A lone exposed tyrosine, on a strand beside a valine and near a glutamate, is the most distinctive feature of the surface studied here. The target is the UPF0235 protein FJR47_04130 from Sulfurimonas, and the binder is a nanobody, a single antibody domain of 123 residues. Everything below, structures and outcomes alike, is computed; nothing was measured in a laboratory.

Target sequence: MKARDLECIFYEWDRDVLVLNILGTPAAKRDVIGKVRGNQLKVSVKAQPEGGRATDYMVSFLAKEFGVSASNIEVVYGRESIHKQLRIKAPKKLPKVIEYK

Starting nanobody: QVQLQESGGGLVQAGDSLRLSCAASGRINSNYDMGWFRQAPGKEREFVAASGGDNIVRDSVKGRFTISRNNAKNTVYLQMNSLKPEDTAVYYCVAAPKGYFYLAARSSKSYYWGQGTQVTVSS

Predicted complex (target, then binder):
């Protein structure tokens, strides 16, 4: 069993849609896709935590990282929470922590 | 090993309320999160709500739907207020080990699924 098979607990493919569980860190020094923590992928953004603005900023950041437009990213829940689930339609690029599906 | 039984579905009018219940039999304990997914005809199954460490609802139903749980009875409830026609779907109760529930719950052998209860909201 490859190590990558054990990492699928923080994401799953639903056809061409990538479903991601995210632990957000607003007001960070850098925008970065971080380490996996349990069933969540840490994502840090520089934007301040304010009325969903950090989430909008994070969606724009992730759109670039996954090679999609922001309109192809749905926030399923957690717009005003650090615990989020996103649906990313047909990503053209994948971060290193997400492989094959 | 674990069986989930939904109840409380039905036909209602827009603006009405419904309360869904899901009773778990078998070895459901504090190591399991419970919640609800739904599937409208021709649509993909989607997350609605989960009761685990915190209660979480899909942002599109926040303020209208509330999830609660009675651990002594191994039962989770979904209170659905101000129902709209777009809420029409089969509602599935789900139980999953802690740490897995927030994924799309389509693919894991570790998840238990109920049979579903139909909710129909007429205009």
């Amino acid at each position: 069993m490859k190590a990558r098979d054990l990492e699928c607990i923080f994401y799953e493919w639903d056809r061409d849609v990538l479903v991601l569980n995210i632990l957000g860190t607003p007001a960070a020094k850098r925008d970065v896709i971080g380490k996996v923590r349990g069933n969540q992928l840490k994502v840090s953004v520089k934007a301040q935590p304010e009325g969903g603005r950090a989430t909008d900023y994070m969606v724009s950041f992730l759109a670039k990282e996954f090679g999609v437009s922001a309109s192809n990213i749905e926030v399923v829940y957690g717009r005003e929470s650090i615990h989020k689930q996103l649906r990313i339609k047909a990503p053209k690029k994948l971060p290193k922590v997400i492989e094959y599906k | 090993q674990v069986q989930l039984q939904e109840s409380g579905g039905g036909l209602v009018q827009a603006g009405d309320s419904l309360r869904l219940s899901c009773a778990a039999s078998g070895r459901i304990n504090s190591n399991y999160d419970m919640g609800w997914f739904r599937q409208a005809p021709g649509k993909e199954r989607e997350f609605v709500a989960a009761s685990g460490g915190d209660n979480i609802v899909r942002d599109s139903v926040k303020g209208r739907f509330t999830i609660s749980r009675n651990n002594a009875k191994n039962t989770v409830y979904l209170q659905m207020n101000s129902l709209k026609p777009e809420d029409t779907a089969v509602y599935y109760c789900v139980a999953a080990p802690k740490g897995y529930f927030y994924l799309a719950a389509r693919s894991s052998k570790s998840y238990y699924w109920g049979q579903g209860t139909q909710v129909t909201v007429s205009s």

Residues are numbered sequentially along each chain as shown. The tyrosine is the target's Y77. In the starting model, the binder's F47 (framework), I56 and D59 (both CDR2) and Y102 (CDR3) all lie against it. Around it the target is strongly charged: E74, E12 and D14 are acidic, R15, R79 and R87 basic. The binder answers with R58 (CDR2) paired to E74, R106 (CDR3) paired to D14, and E44 (framework) paired to R15 and R87. S107 (CDR3) hydrogen-bonds to E12.

Each candidate below changes the parent sequence, meaning the best design so far. Try to predict each result before reading it.

### Candidate 1: positions 58, 59 and 106

The substitutions are R to H at position 58, D to S at 59 and R to A at 106. In the parent sequence, R58 forms a salt bridge with the target's E74 and rests on V76. D59 pairs backbone to backbone with V76, touches Y77, and hydrogen-bonds through its side chain to the backbone of G78 and R79. R106 forms a salt bridge with D14. Can smaller or less charged side chains replace them?

Result: The trio is predicted to diminish binding, and the parent sequence stays. The model finds no reliable placement, so there are no new contacts to read. A likely reason is the loss of charge facing E74 and D14, though the three changes cannot be separated.

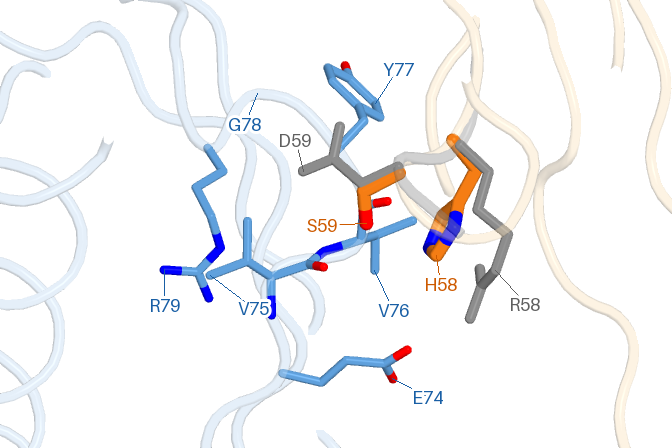
D59S and R58H with the target's E74, V75, V76, Y77, G78 and R79; the old side chain is gray, the new one orange and the target blue, with the variant laid onto the earlier design's pose. Here and below, any dashes link polar atoms that lie close in one sampled model; a bond that most other predictions lack is treated as absent in the text.

### Candidate 2: positions 58, 59 and 106 again

R to H at position 58 and D to S at 59 return, now with R to F at 106. The old contacts are those just described. Does a large aromatic ring at 106 serve better than a small methyl group beside D14?

Result: The predicted effect is negative, and the parent sequence is kept. Again the complex cannot be placed with confidence. Phenylalanine adds bulk but no charge, so it probably cannot stand in for arginine's pairing with D14; the CDR2 changes may matter as much.

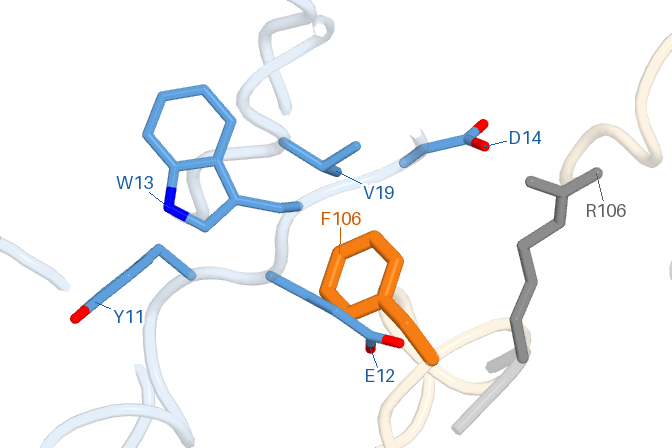
R106F near the target's Y11, E12, W13, D14 and V19, with the variant laid onto the earlier design's pose.

### Candidate 3: position 102

The single substitution is Y to F at position 102, in CDR3. Y102 lies against the target's Y77. The change removes one hydroxyl and keeps the ring. Is the hydroxyl needed?

Result: This one is computed to be favorable, and F102 joins the parent sequence. The pose shifts: the backbone of F102 now hydrogen-bonds to the target's Q85, and the neighboring L103 gains contact with E12, V19 and N21. The hydroxyl had no recorded hydrogen bond to the target, so losing it probably costs little.

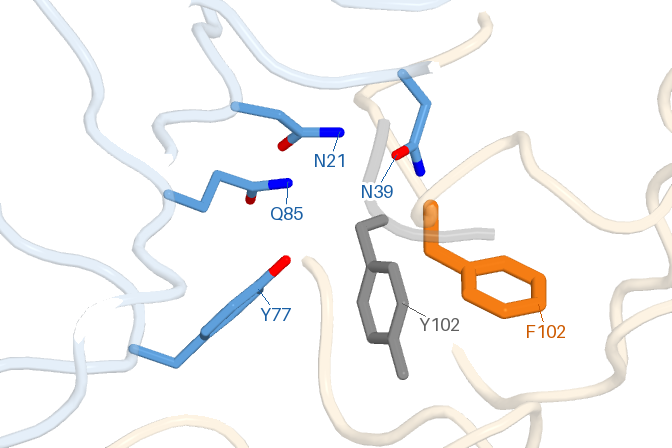
Y102F near the target's N21, N39, Y77 and Q85.

### Candidate 4: positions 57, 99 and 100

Three substitutions come together: V to I at position 57 in CDR2, and G to V at 99 and Y to A at 100 in CDR3. V57 only grazes Y77. G99 hydrogen-bonds through its backbone to the target's N39, and Y100 lies against I9. What happens when a large ring becomes a methyl group while two neighbors grow?

Result: The set is predicted to boost binding, and all three changes are carried forward. A100 now rests on Y77, and its backbone hydrogen-bonds to Y77 and Q85. I57 still only grazes Y77, and V99 has no lasting contact. L103 loses Y11 and N21, and R106 leaves D14. The small alanine may let the loop backbone come closer, but the gain belongs to the set.

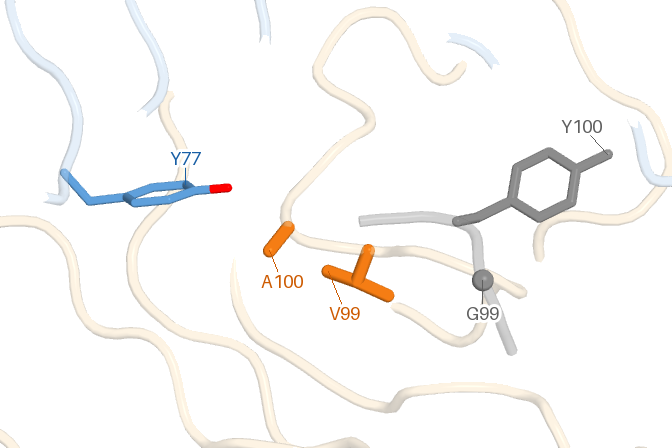
Y100A and G99V near the target's Y77, with the old binder laid onto the new pose.

### Candidate 5: positions 57, 103 and 106

The substitutions are I to P at position 57, L to P at 103 and R to D at 106. I57 grazes Y77, L103 rests on the target's V19, and R106 currently has no lasting contact. How well do two prolines and a reversed charge fit here?

Result: The combination is computed to be strongly unfavorable, and the parent sequence remains. No trustworthy pose emerges. Proline restricts the backbone, and aspartate puts negative charge near an acidic stretch of the target; either could contribute, and the test cannot say which.

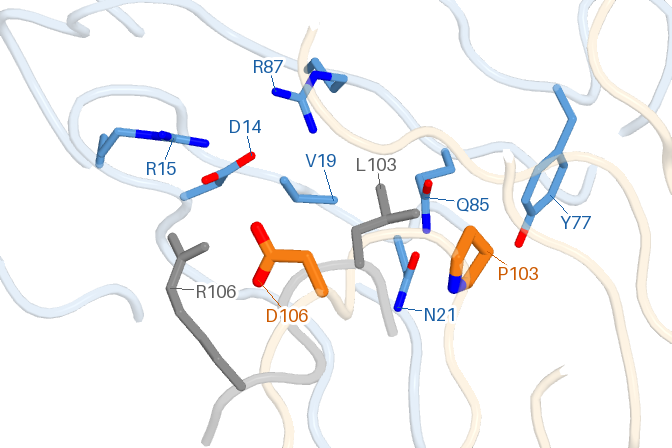
L103P and R106D near the target's D14, R15, V19, N21, Y77, Q85 and R87, with the variant laid onto the earlier design's pose.

### Candidate 6: positions 100, 101 and 103

In CDR3, A becomes Y at position 100, F becomes L at 101 and L becomes S at 103. A100 touches Y77 and hydrogen-bonds through its backbone to Y77 and Q85. F101 does the same to N21 and lies against N21, N39 and Q40. L103 covers V19. Do the swaps preserve these contacts?

Result: The predicted effect is negative, so none is kept. Y100 holds no lasting contact, L101 keeps N21 and Q40 but loses its backbone hydrogen bond, and S103 makes only slight contact with E12, V19 and Q85. Small, polar serine is probably a poor cover for greasy V19, though the changes are not separated.

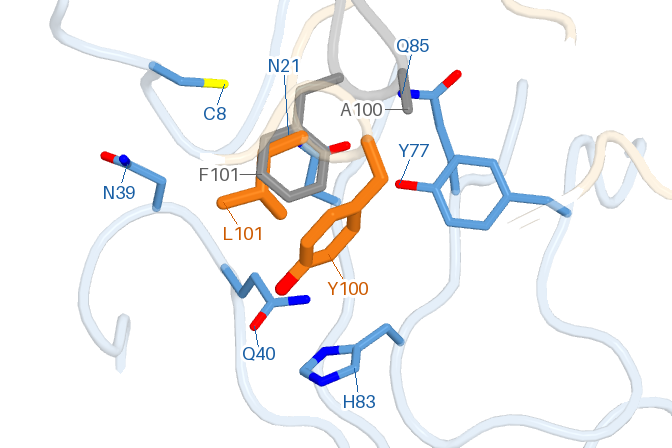
A100Y and F101L near the target's C8, N21, N39, Q40, Y77, H83 and Q85.

### Candidate 7: position 106

The only substitution is R to Y at position 106. In the current parent sequence, R106 makes no lasting contact with the target. Could an aromatic side chain find something to hold?

Result: It does, yet the substitution is predicted to diminish binding and is dropped. Y106 rests on the target's E12 as the pose shifts. The contacts alone do not explain the loss.

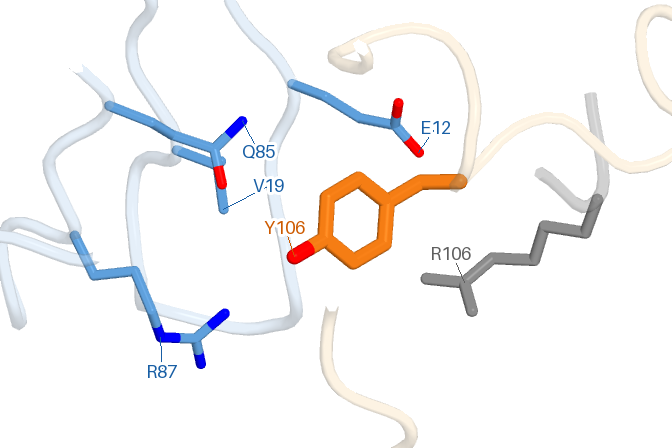
R106Y near the target's E12, V19, Q85 and R87, with the old binder laid onto the new pose.

### Candidate 8: positions 100, 101 and 102

A becomes R at position 100, F becomes L at 101 and F becomes R at 102. A100 and F101 have the contacts given for candidate 6, and F102 lies against E12. With an acidic residue so close, do two extra arginines help?

Result: No; the trio is computed to be unfavorable, and the parent sequence stands. R100 has no lasting contact, L101 only brushes N39 and Q40, and R102 only brushes N21 and N39. Neither arginine gains a salt bridge, so the added charge probably goes unrewarded.

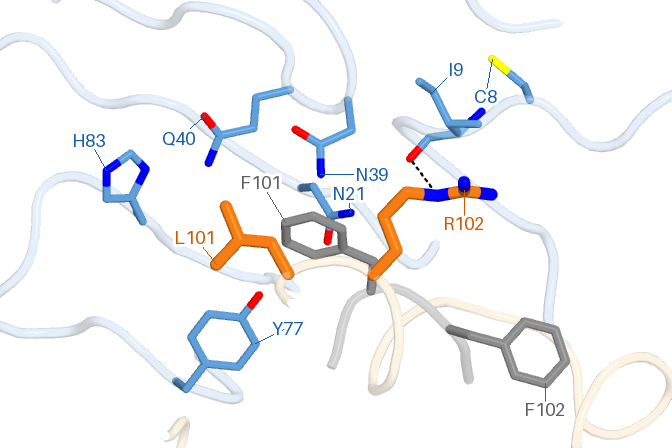
F102R and F101L near the target's C8, I9, N21, N39, Q40, Y77 and H83, with the old binder laid onto the new pose.

### Candidate 9: positions 56, 57 and 103

These substitutions all exchange one largely greasy side chain for another: I to Y at position 56, I to F at 57 and L to I at 103. I56 lies against Y77, I57 grazes it, and L103 rests on V19. Is greasy character enough, or does shape matter too?

Result: Binding is predicted to fall sharply, and nothing is carried forward. The model gives no dependable pose. Shape probably matters, since the new side chains differ mainly in size and branching, but the responsible position is unknown.

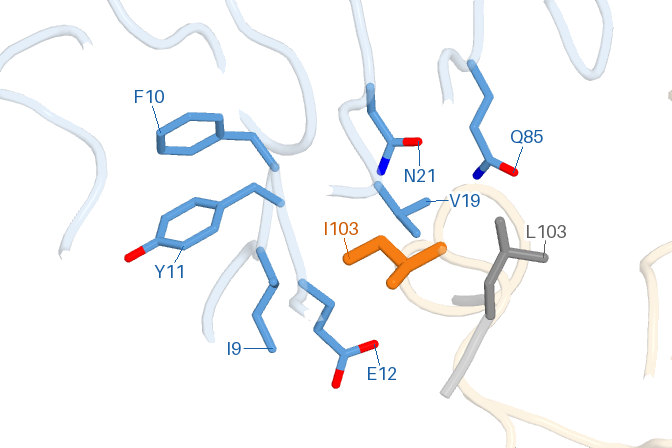
L103I near the target's I9, F10, Y11, E12, V19, N21 and Q85, with the variant laid onto the earlier design's pose.

### Candidate 10: position 105

The substitution is A to G at position 105, in CDR3. A105 has no lasting contact with the target. Can removing one methyl group change anything?

Result: The predicted effect is positive and large, and G105 enters the parent sequence. Its backbone now hydrogen-bonds to E12. Elsewhere, the backbones of K98 and F102 hydrogen-bond to N39 and Q85, and L103 reaches F10. Glycine's extra flexibility probably helps the loop settle against the target.

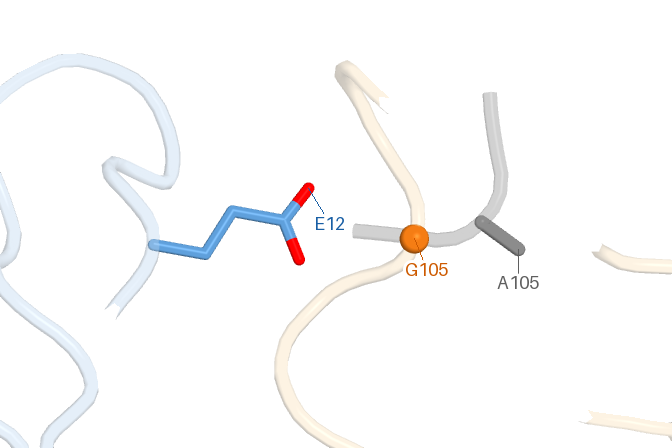
A105G near the target's E12.

### Candidate 11: position 58

R becomes L at position 58, alone. R58 forms a salt bridge with E74. Leucine is greasy and uncharged, while V76 and Y77 lie nearby. Which matters more, the charge or the greasy surroundings?

Result: The substitution is computed to be highly unfavorable, and R58 stays. The complex loses its confident placement. Leucine cannot pair with E74, which is the likely cause.

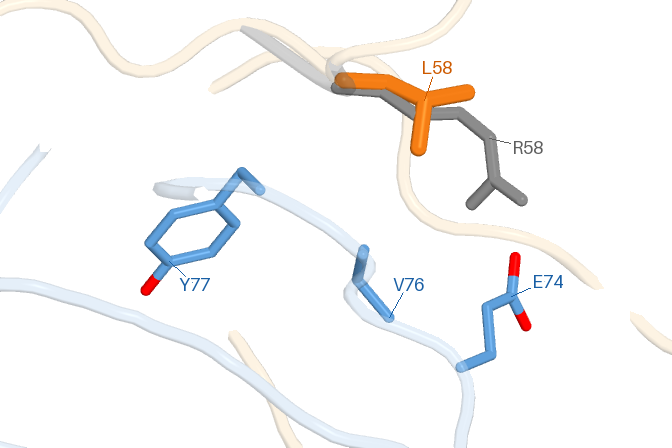
R58L near the target's E74, V76 and Y77, with the variant laid onto the earlier design's pose.

### Candidate 12: positions 101, 102 and 107

F becomes L at position 101, F becomes Q at 102 and S becomes R at 107. The backbones of F101 and F102 hydrogen-bond to N21 and Q85. S107 hydrogen-bonds to E12 through both backbone and side chain. Would arginine suit the acidic E12 better than serine?

Result: Binding is predicted to drop severely, and the parent sequence is retained. R107 only skims L6 and E7, and L101 has no lasting contact. Q102 keeps the Q85 bond and adds one to N21, and R58 touches V76. But K98 loses N39, L103 loses contact with E12, and A104 loses its backbone bond to E12. Bulky arginine may not fit where serine did; the set leaves that open.

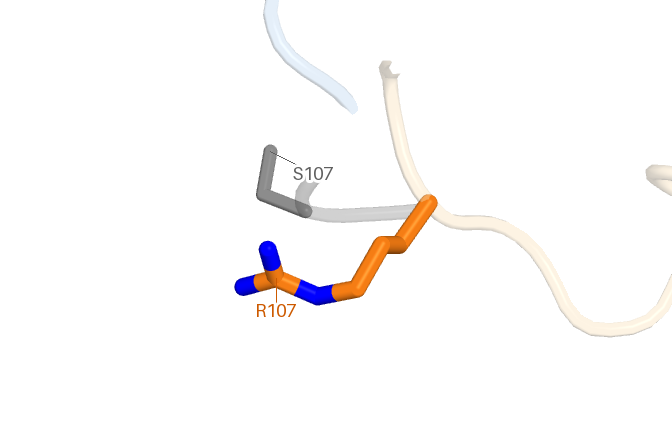
S107R, with the old binder laid onto the new pose; no target residue is close enough to be drawn.

### Candidate 13: position 103

L becomes G at position 103. L103 now lies against F10, Y11, E12, V19 and N21. Glycine helped at 105; does it help two residues earlier?

Result: Here the predicted effect is strongly negative, and L103 is kept. No confident pose survives. Glycine has no side chain to cover this largely greasy surface, the probable reason for the loss.

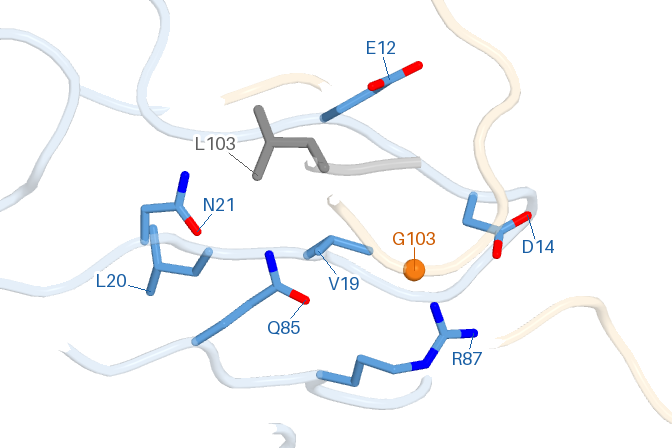
L103G near the target's E12, D14, V19, L20, N21, Q85 and R87, with the variant laid onto the earlier design's pose.

### Candidate 14: positions 59, 102 and 105

D becomes P at position 59, F becomes G at 102 and G becomes L at 105. D59 pairs with the V76 backbone, touches V76 and Y77, and bonds through its side chain to the backbone of G78 and R79. The backbones of F102 and G105 hydrogen-bond to Q85 and E12. How many of these contacts can survive?

Result: The group is computed to be very unfavorable and is discarded, with no reliable pose to inspect. Proline lacks aspartate's polar side chain and the usual backbone N–H, so the D59 contacts are probably lost, though the other two changes may share the blame.

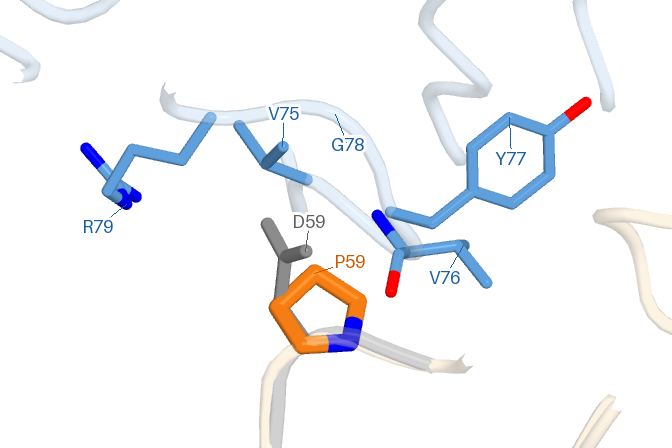
D59P near the target's V75, V76, Y77, G78 and R79, with the variant laid onto the earlier design's pose.

### Candidate 15: positions 31, 97 and 110

N becomes D at position 31 in CDR1, while P becomes R at 97 and S becomes N at 110 in CDR3. None of the old residues has a lasting contact with the target. Can new charges at the edge find partners?

Result: The trio is predicted to boost binding, and all three changes are carried forward. D31 forms a salt bridge with the target's R4, and R97 one with E7; N110 only brushes I9. V99 now touches R4, L103 reaches L20, and Y111 hydrogen-bonds to E12, while R106 loses its packing against D14. Opposite charges meeting is the likely reason, with the shares unknown.

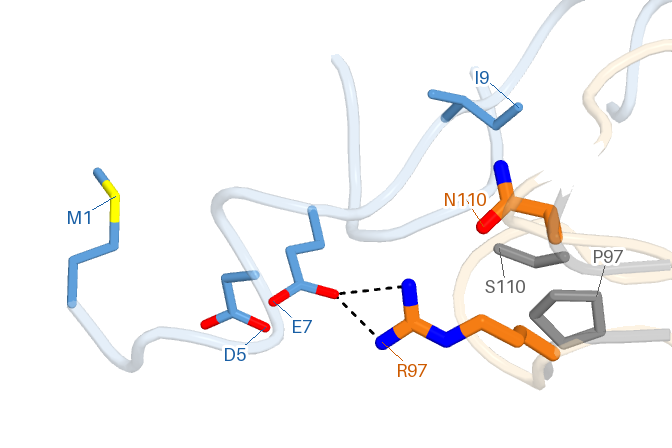
P97R and S110N near the target's M1, D5, E7 and I9.

### Candidate 16: positions 57, 58 and 59

Three neighbors in CDR2 change: I to F at position 57, R to Y at 58 and D to N at 59. I57 grazes Y77, R58 pairs with E74, and D59 keeps its bonds to V76, G78 and R79. Asparagine is nearly aspartate's size but neutral. Is that close enough?

Result: The predicted effect is negative and large, so the parent sequence stays. The model cannot settle on a pose. Two charged side chains become neutral, a plausible cause, but the test does not separate them.

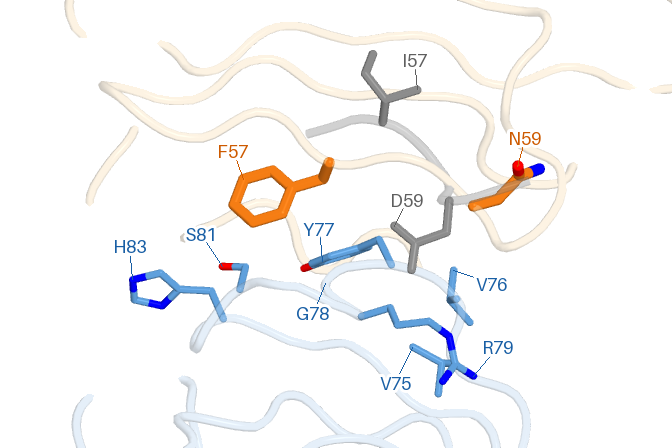
D59N and I57F near the target's V75, V76, Y77, G78, R79, S81 and H83.

### Candidate 17: position 106

R becomes F at position 106, this time alone. R106 now forms a salt bridge with D14, lies against E12 and hydrogen-bonds to it through its backbone, despite sitting near the like-charged R15. Can a ring replace all this?

Result: It is computed to be far less favorable, and R106 stays. F106 still touches E12, but the salt bridge and backbone bond are gone. F101 gains Q40, while R97 loses E7, K98 loses N39 and V99 loses R4. Phenylalanine's lack of charge beside D14 probably explains part of the drop.

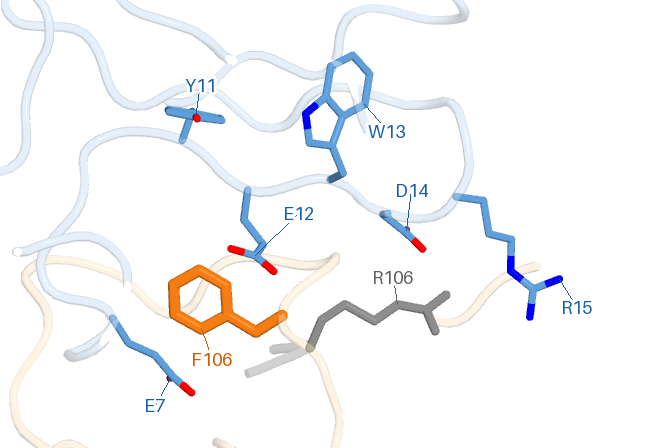
R106F near the target's E7, Y11, E12, W13, D14 and R15.

### Candidate 18: position 58

R becomes Y at position 58, alone. R58 still forms its salt bridge with E74. Tyrosine is large and polar at its tip, but neutral. Is that a fair exchange?

Result: Binding is predicted to diminish greatly, and the arginine is kept. Confidence in the pose is lost. Size and a hydroxyl apparently do not make up for the missing positive charge.

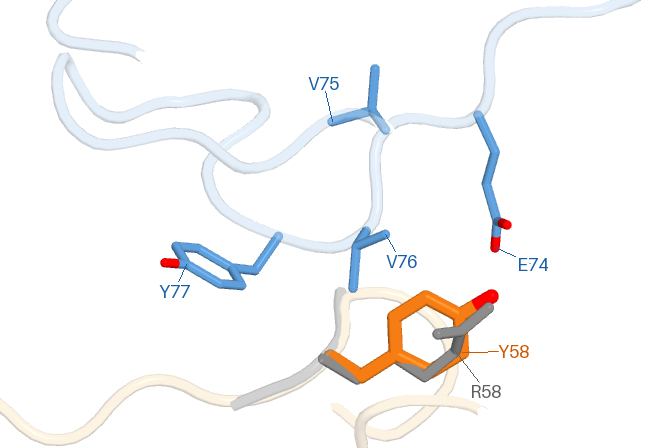
R58Y near the target's E74, V75, V76 and Y77, with the variant laid onto the earlier design's pose.

### Candidate 19: positions 58, 107 and 111

R becomes L at position 58, S becomes H at 107 and Y becomes F at 111. R58 pairs with E74, the backbone of S107 hydrogen-bonds to E12, and Y111 also hydrogen-bonds to E12. What remains once all three change?

Result: The set is computed to be severely unfavorable, and the parent sequence is unchanged. No dependable pose is found. Losing the charge opposite E74 is a likely contributor; the roles of 107 and 111 stay unresolved.

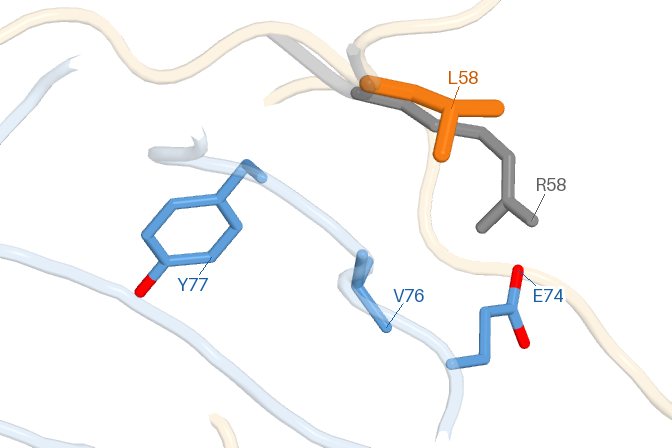
R58L near the target's E74, V76 and Y77, with the variant laid onto the earlier design's pose.

### The final design

The best design is the parent sequence left by candidate 15. It differs from the start by N31D, V57I, P97R, G99V, Y100A, Y102F, A105G and S110N, and is predicted to bind far better than the start.

Final nanobody: QVQLQESGGGLVQAGDSLRLSCAASGRINSDYDMGWFRQAPGKEREFVAASGGDNIIRDSVKGRFTISRNNAKNTVYLQMNSLKPEDTAVYYCVAARKVAFFLAGRSSKNYYWGQGTQVTVSS

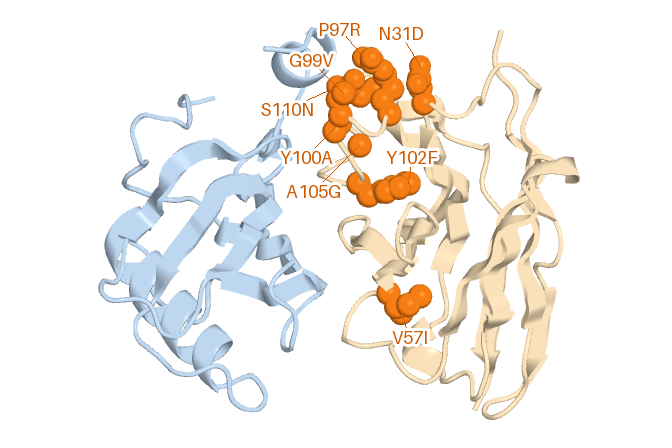
The whole final complex, with the target pale blue, the binder pale orange, and the side chains that differ from the start shown as orange spheres.

### What this target wants from a binder

The predictions favor a positive charge at position 58, facing E74: leucine and tyrosine each failed alone, and histidine failed within groups. Arginine at 106 is also favored. Its pairing with D14 offers a reason in the final pose, but not for the tyrosine result, when R106 had no lasting contact.

Position 103 favors leucine, which covers the greasy surface around F10, V19 and L20. Glycine failed there alone; serine, proline and isoleucine failed only in company. Aspartate at 59 looks valuable for its bonds along V76 to R79, but it was never tested alone.

Within CDR3, glycine at 105 is clearly favored, and phenylalanine at 102 improves on tyrosine. Alanine at 100 arrived in a favorable group, while tyrosine and arginine there appeared only in unfavorable ones. At the edge, an acid at 31 facing R4 and a base at 97 facing E7 look useful as a set.

The predictions advise against neutral side chains opposite E74, against losing the leucine at 103, and against assuming that any added arginine will find an acidic partner. Proline in the contacting loops and bulk at 107 also look risky, though only grouped changes suggest it.